Scientist: A tyrosine stands on an exposed strand of our target, LptC, the periplasmic lipopolysaccharide export protein from Ichthyobacterium seriolicida.

The target sequence is: MSCENNIEEIDKIIDISEMRTNYAKSLNLVYTDSGRVKVRFKTPEVIAFDKKEEPYREFPKGIEVSVFNDEVEGAANFIKSNYAKEYTTKGFLELKSNVIIINSKGDTIYTEELFWDRVTKKIYSEDLVKISSKNETLIGKNGFEAPDDMSTYNLKGISGDINME

The starting minibinder is: MKYDEAKKIAEETAKELGLEPADRPPFPPPTDKKVAATFDYVNKDTGERMQVELYEVKKEGDEPLYPIVTMIYKYEYR

A model of the two together, with the target as the first chain:
Amino acid sequence: MSCENNIEEIDKIIDISEMRTNYAKSLNLVYTDSGRVKVRFKTPEVIAFDKKEEPYREFPKGIEVSVFNDEVEGAANFIKSNYAKEYTTKGFLELKSNVIIINSKGDTIYTEELFWDRVTKKIYSEDLVKISSKNETLIGKNGFEAPDDMSTYNLKGISGDINME
Amino acid sequence: MKYDEAKKIAEETAKELGLEPADRPPFPPPTDKKVAATFDYVNKDTGERMQVELYEVKKEGDEPLYPIVTMIYKYEYR
Repeated sequence: MSCENNIEEIDKIIDISEMRTNYAKSLNLVYTDSGRVKVRFKTPEVIAFDKKEEPYREFPKGIEVSVFNDEVEGAANFIKSNYAKEYTTKGFLELKSNVIIINSKGDTIYTEELFWDRVTKKIYSEDLVKISSKNETLIGKNGFEAPDDMSTYNLKGISGDINME
Repeated sequence: MKYDEAKKIAEETAKELGLEPADRPPFPPPTDKKVAATFDYVNKDTGERMQVELYEVKKEGDEPLYPIVTMIYKYEYR
């Protein structure tokens, strides 16, 4: 083995340690306030890229988020996706693939792409969204915007968009 | 809850899971807030870990309360 190869191995080791990703399996996160569970976050896999100029975490197998209150048994709000990416310094998440949101009224929102800004406490999508409630099903061809508790929501691209040429 | 109460819950939970106090691993938890205290636990045989973070919430005129984030996971290098 030459000294040239040993130097390259040392340099690669140093670079690897600075570019090393952190990895966790079967993460179960619980936020508790005053002895009551308020939020549960679950993911089968998280990959953290904390050494990047813009740090992020990737959830290749998706996430499940449950939000609880004292008025209902079980989760009051639920968000699930098969993929997610979190920009940790921005408090911003991208959710993709089979995104499902259930609000406290039991309305179910389906879309393929969702953005979640935890700083402004908003969720939104520009992709097609389907909202299934007790009495009706609504389609927003151009997405929707809502507070992250889904207390209200604004659909985009229903019949009004067609007529507003 | 109060700080000492939150710490006792962390210690009791760690004992129930067979975990011992540990140094924080290089994988930090997902948080965008200033953490008031952190407790870390590991089962060195299985690699299972628990991290407990205490956050401070203070309303004007009230003494601080400490909500808890508990994370249970298995840490691996890639």

How do they meet?

Colleague: The binder's third strand pairs with the target's from Lys25 to Thr32, passing that tyrosine, Tyr31. A binder loop, Phe27 to Pro30, lies over the neighboring sheet near target Arg57. Every structure and effect here is computed, not measured.

Scientist: Should I expect lysines in place of binder Pro30 and Pro67 to leave binding intact, or change it?

Colleague: Change it, much for the worse, in the prediction. Lys30 leaves target Leu29 and Arg57 for Pro55, while Lys67 trades packing on Tyr31 and Asp33 for a salt bridge to Asp33. The strand pairing slips by two residues, and neither mutation can be blamed alone.

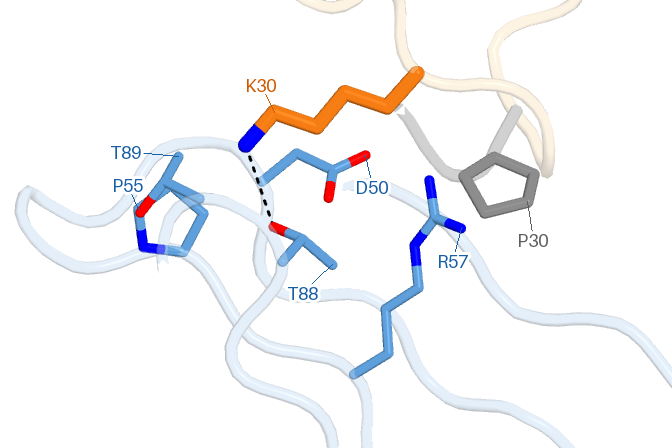
Lysine in place of Pro30 near target Pro55 and Arg57, with the old binder laid onto the new pose, the old side chain gray, the new orange and target residues blue. Only one of the repeated predictions is pictured each time, with dashes for its possible hydrogen bonds; the description keeps to bonds found in a majority of the models.

Scientist: Which direction does binding move with serine in place of Val69?

Colleague: Sharply downward, as predicted, with no reliable pose. Valine rests against target Leu29 and Tyr31, and a small polar serine probably covers that greasy patch poorly.

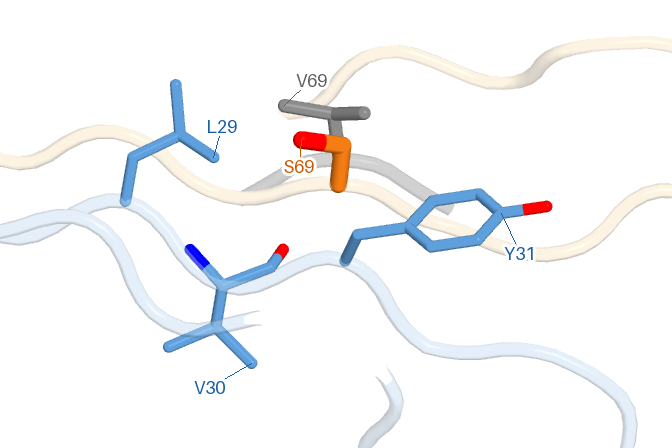
Serine in place of Val69, laid onto the earlier pose by target Leu29 and Tyr31.

Scientist: Does phenylalanine in place of Pro30 cost us anything?

Colleague: No, it gains predicted binding and becomes the working design. Proline lies against target Leu29 and Arg57; phenylalanine keeps Leu29 and adds a backbone hydrogen bond to Arg57. Its larger ring plausibly covers more hydrophobic surface.

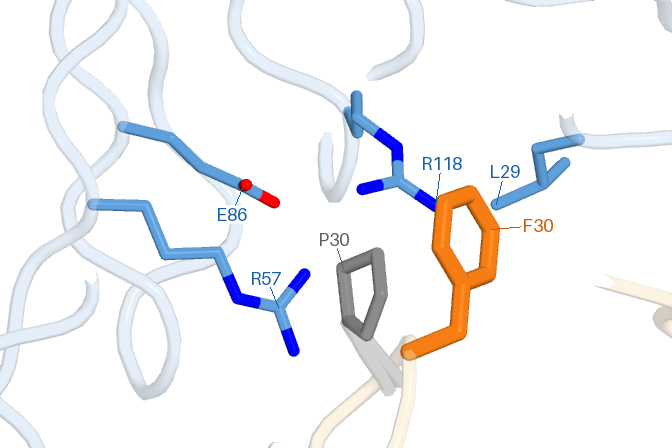
Phenylalanine in place of Pro30, with target Leu29 and Arg57.

Scientist: Gain, loss or no change from threonine in place of Ile72 and glycine in place of Tyr73?

Colleague: A predicted loss. Thr72 keeps the backbone bond to target Asn28, but Gly73 gives up the ring's packing on Ala24 and Leu27, only grazing Lys25 and Ser26. The missing ring is the likelier cause, though the mutations come together.

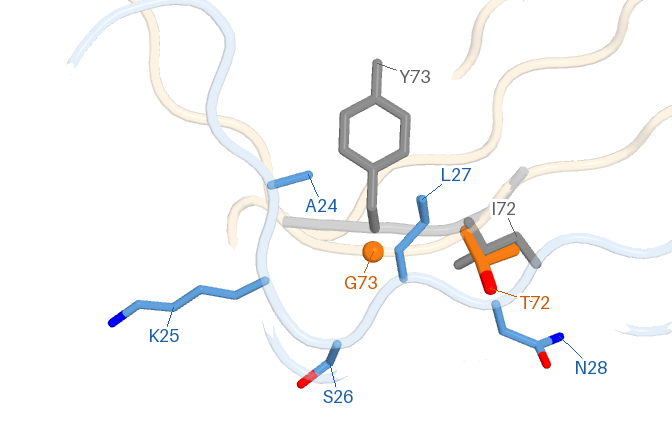
Threonine in place of Ile72 and glycine in place of Tyr73, along target Ala24 to Asn28.

Scientist: With tyrosine in place of Met71, does the variant bind more tightly than the working design?

Colleague: No, less tightly, in the model. Both side chains touch target Leu27 and Leu29, but binder Phe27 loses target Ala48, and binder Tyr75 loses Thr21 and Tyr23. The rigid ring may crowd its neighbors.

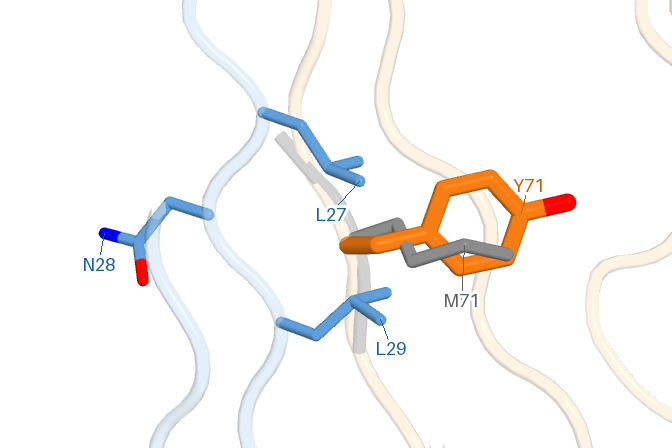
Tyrosine in place of Met71 by target Leu27 and Leu29, with the old binder laid onto the new pose.

Scientist: Is binding preserved with leucine in place of Ile68?

Colleague: Yes, predicted binding is essentially preserved. Either residue pairs with target Thr32 through its backbone, which a similar side chain can presumably support. The working design keeps isoleucine.

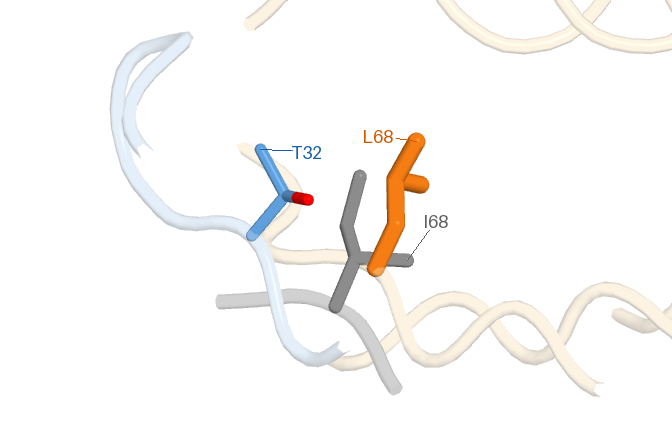
Leucine in place of Ile68, opposite target Thr32.

Scientist: Should I expect isoleucine in place of Lys74 to leave binding intact, or change it?

Colleague: Change it, for the better, by the prediction, so we keep it. The backbone bond to target Lys25 is the same, so contacts don't explain the gain. Isoleucine favors strands and removes a positive charge near that lysine; either might help.

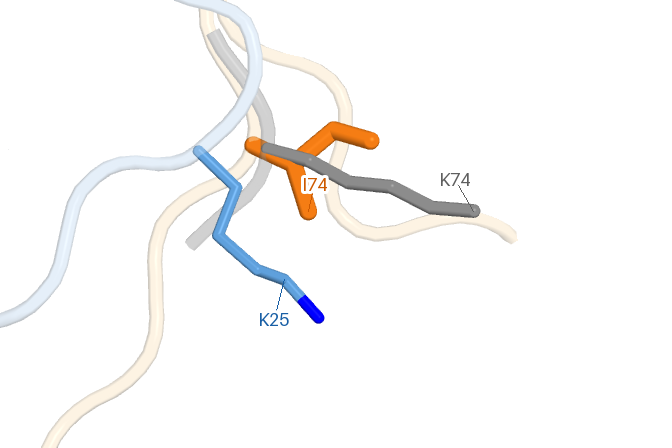
Isoleucine in place of Lys74, opposite target Lys25.

Scientist: Which way does binding move with glutamine in place of Tyr75?

Colleague: Far downward, in the model. Tyrosine packs against and hydrogen-bonds to target Asn22, whereas glutamine bonds to Lys25 and Ser26. The pose shifts and binder Pro67 loses target Tyr31, so the new bonds may reflect a less favorable strand alignment.

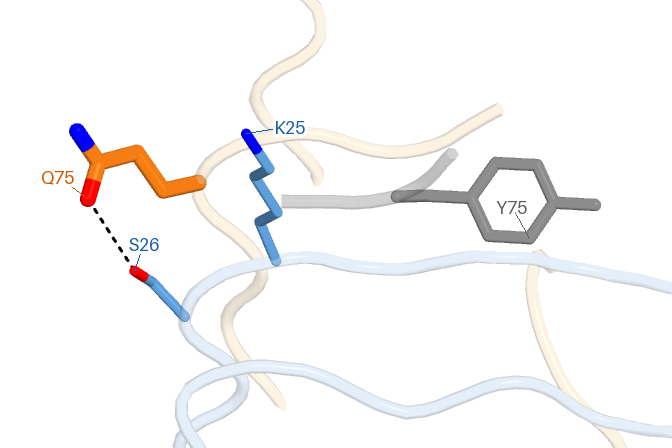
Glutamine in place of Tyr75 by target Lys25 and Ser26, with the old binder laid onto the new pose.

Scientist: Do methionine in place of Phe30 and leucine in place of Glu76 cost us anything?

Colleague: Yes, much predicted binding is lost, and no dependable pose emerges. In the working design, Phe30 nestles among target Leu27, Leu29, Phe41, Val46, Arg57 and Phe59, while Glu76 pairs with Tyr23 and forms a salt bridge with Lys25. Losing either the ring or the charge could be responsible.

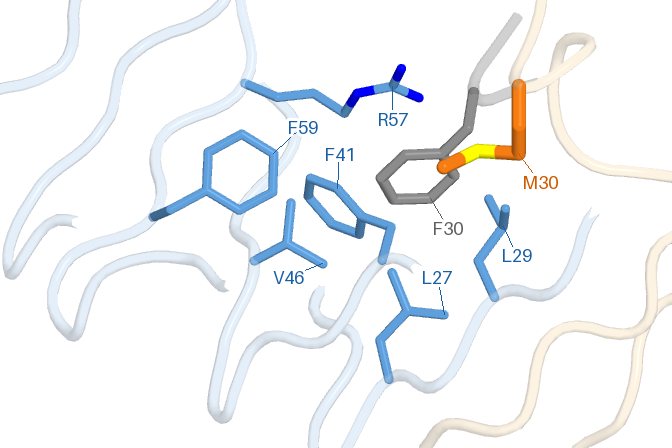
Methionine in place of Phe30, laid onto the earlier pose among target Leu29, Phe41, Val46 and Phe59.

Scientist: Gain, loss or no change from aspartate in place of Tyr73?

Colleague: A large predicted loss, again without a trustworthy pose. Tyrosine covers target Ala24 and Leu27, nonpolar side chains that would offer little to a buried negative charge.

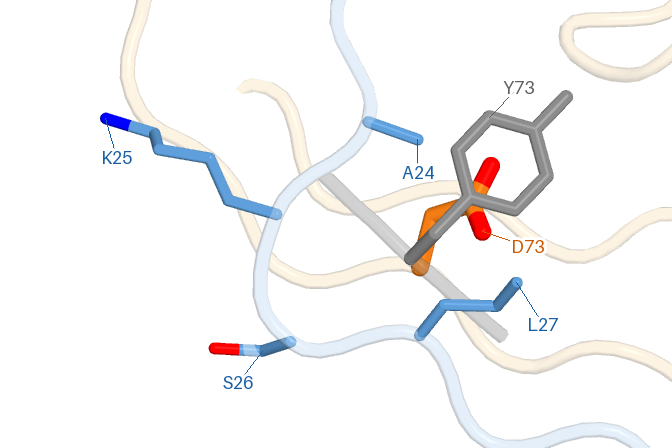
Aspartate in place of Tyr73, laid onto the earlier pose by target Ala24 and Leu27.

Scientist: Do serine in place of Pro67 and alanine in place of Met71 give tighter binding than the working design?

Colleague: Yes, tighter as modelled, and both carry forward. Ser67 keeps proline's contacts with target Tyr31 and Asp33 and adds a hydrogen bond to Tyr31. Ala71 lets go of Leu27 but still touches Leu29. The new bond or the reduced bulk could account for the gain.

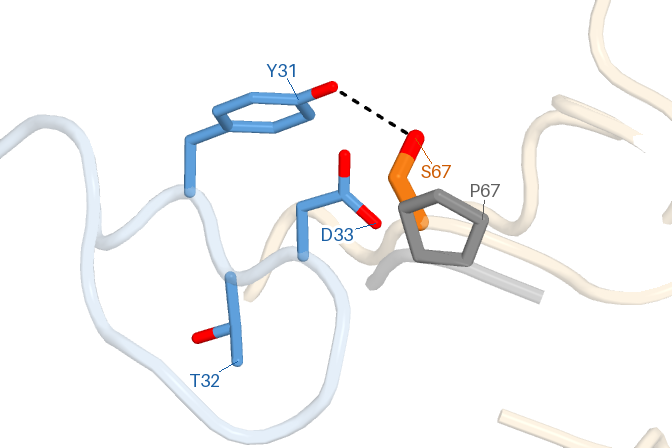
Serine in place of Pro67, with target Tyr31 and Asp33.

Scientist: Is binding preserved with aspartate in place of Ile68?

Colleague: No, the prediction is greatly reduced. The backbone pairing with target Thr32 survives, but Ser67 loses its bond to Tyr31, and Ala71 loses Leu29. Aspartate suits strands less than isoleucine or leucine does, so it may unsettle this stretch.

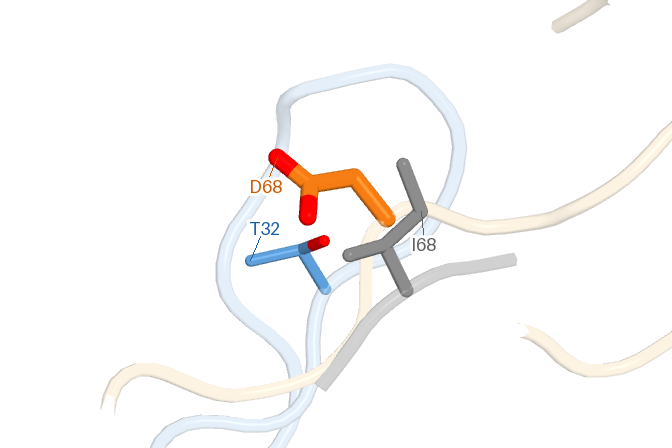
Aspartate in place of Ile68 by target Thr32, with the old binder laid onto the new pose.

Scientist: Should I expect valine in place of Pro28 and glutamate in place of Ser67 to change binding?

Colleague: Yes, it is predicted to be much worse. Val28 trades packing on target Ala48 and Asp50 for a backbone bond to Arg57. Glu67 still bonds to Tyr31 but brings a negative charge close to Asp33. Repulsion, lost packing or both may be responsible.

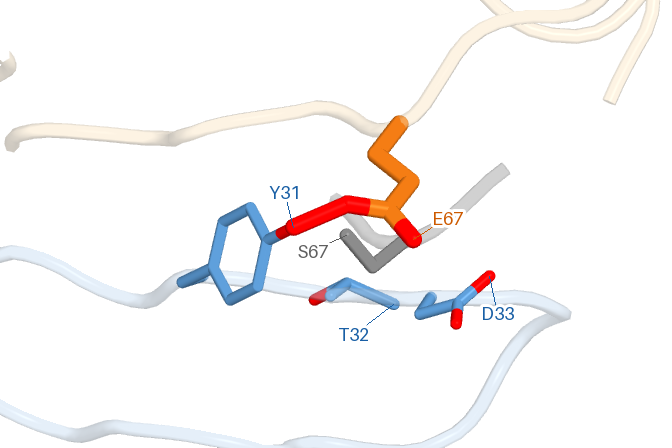
Glutamate in place of Ser67, with target Tyr31 and Asp33.

Scientist: Which direction does binding move with serine in place of Tyr75 and lysine in place of Tyr77?

Colleague: Upward, in the prediction, and both join the working design. Ser75 gives up target Asn22 and just brushes Met19. Lys77 settles against Met19, where tyrosine only skims Arg20 to Asn22. Binder Glu76 moves its backbone pairing from Tyr23 to Arg20, adding a salt bridge there, and binder Arg24 reaches target Ile16. This rearrangement may explain the gain, which belongs to the pair.

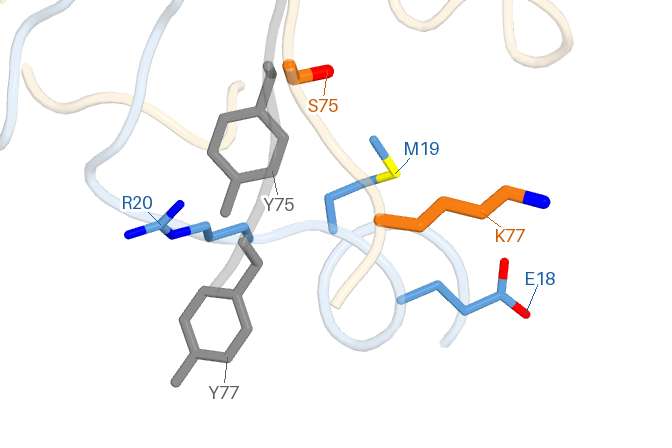
Serine in place of Tyr75 and lysine in place of Tyr77 near target Met19 and Arg20, with the old binder laid onto the new pose.

Scientist: Does tyrosine in place of Phe27 cost us anything?

Colleague: Yes, predicted binding falls. Phenylalanine fits among target Asn22, Tyr23, Ala24, Val46, Ala48 and Arg57; tyrosine keeps only Asn22. That pocket seems to have no room for a hydroxyl.

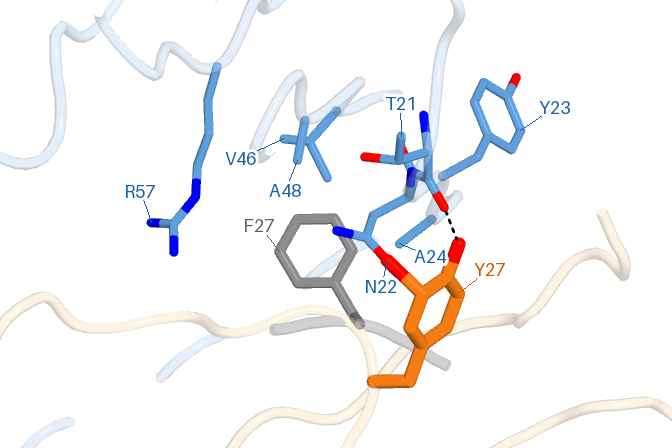
Tyrosine in place of Phe27, with target Asn22, Ala24, Val46 and Ala48.

Scientist: Gain, loss or no change from phenylalanine in place of Tyr73?

Colleague: Loss, as computed. Both rings lie on target Ala24 and Leu27, so the contacts leave it unexplained, though the hydroxyl apparently contributes something.

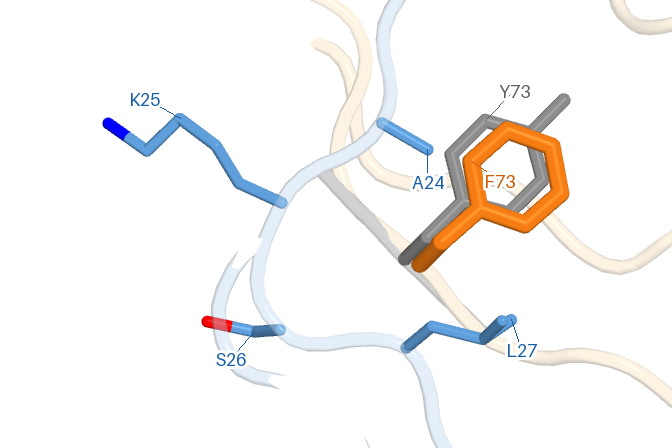
Phenylalanine in place of Tyr73, with target Ala24 and Leu27.

Scientist: With aspartate in place of Phe30 and glutamine in place of Ile74, does the variant bind more tightly?

Colleague: No, far less tightly, in the model. Phe30's contacts with target Leu27, Leu29 and Arg57 vanish, and Asp30 finds no stable partner. Gln74 keeps the backbone bond to Lys25 and also leans against it, but the pose shifts. Putting a charge where the ring sits is the likelier cause, though it isn't isolated.

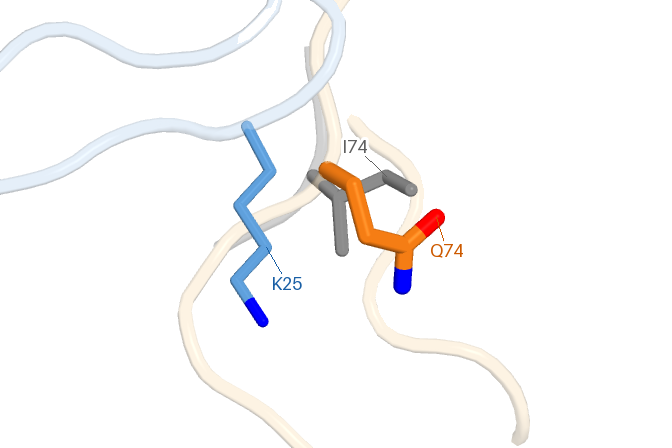
Glutamine in place of Ile74 by target Lys25, with the old binder laid onto the new pose.

Scientist: Which design is best overall?

Colleague: The one carrying Phe30, Ser67, Ala71, Ile74, Ser75 and Lys77. It is predicted to bind far better than the start, with a confidently modelled interface.

Its sequence is: MKYDEAKKIAEETAKELGLEPADRPPFPPFTDKKVAATFDYVNKDTGERMQVELYEVKKEGDEPLYSIVTAIYISEKR

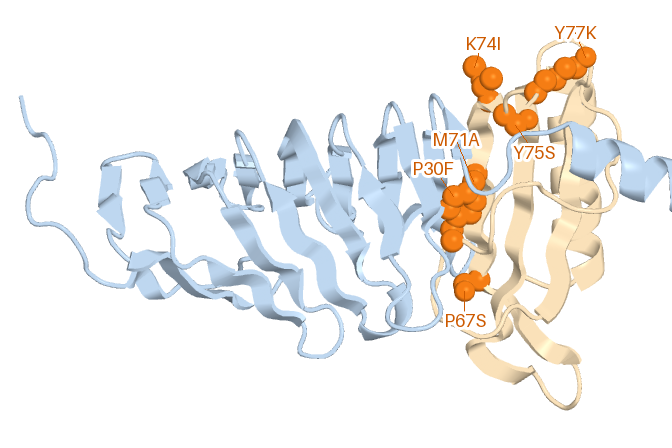
The final complex, with the target pale blue, the binder pale orange and side chains that differ from the start as orange spheres.

Scientist: So what does this target want from a binder?

Colleague: The predictions favor a strand whose positions 68, 70, 72 and 74 pair with the target's backbone, with strand-friendly hydrophobic residues at 68 and 74. They favor phenylalanines at 27 and 30, Val69 and Tyr73 covering the nonpolar surface around target Ala24, Leu27, Leu29 and Val46.

At the ends, they favor a small hydrogen-bonding residue at 67 beside target Tyr31, Glu76 meeting target Arg20 and Lys25, and Lys77 against target Met19. Ser67 with Ala71, and Ser75 with Lys77, are supported only as pairs.

They disfavor aspartate at 68 or 73, serine at 69, tyrosine at 27 or 71, phenylalanine at 73 and glutamine at 75. Charges at 30 and 67 also look unfavorable, though that evidence comes only from paired mutations.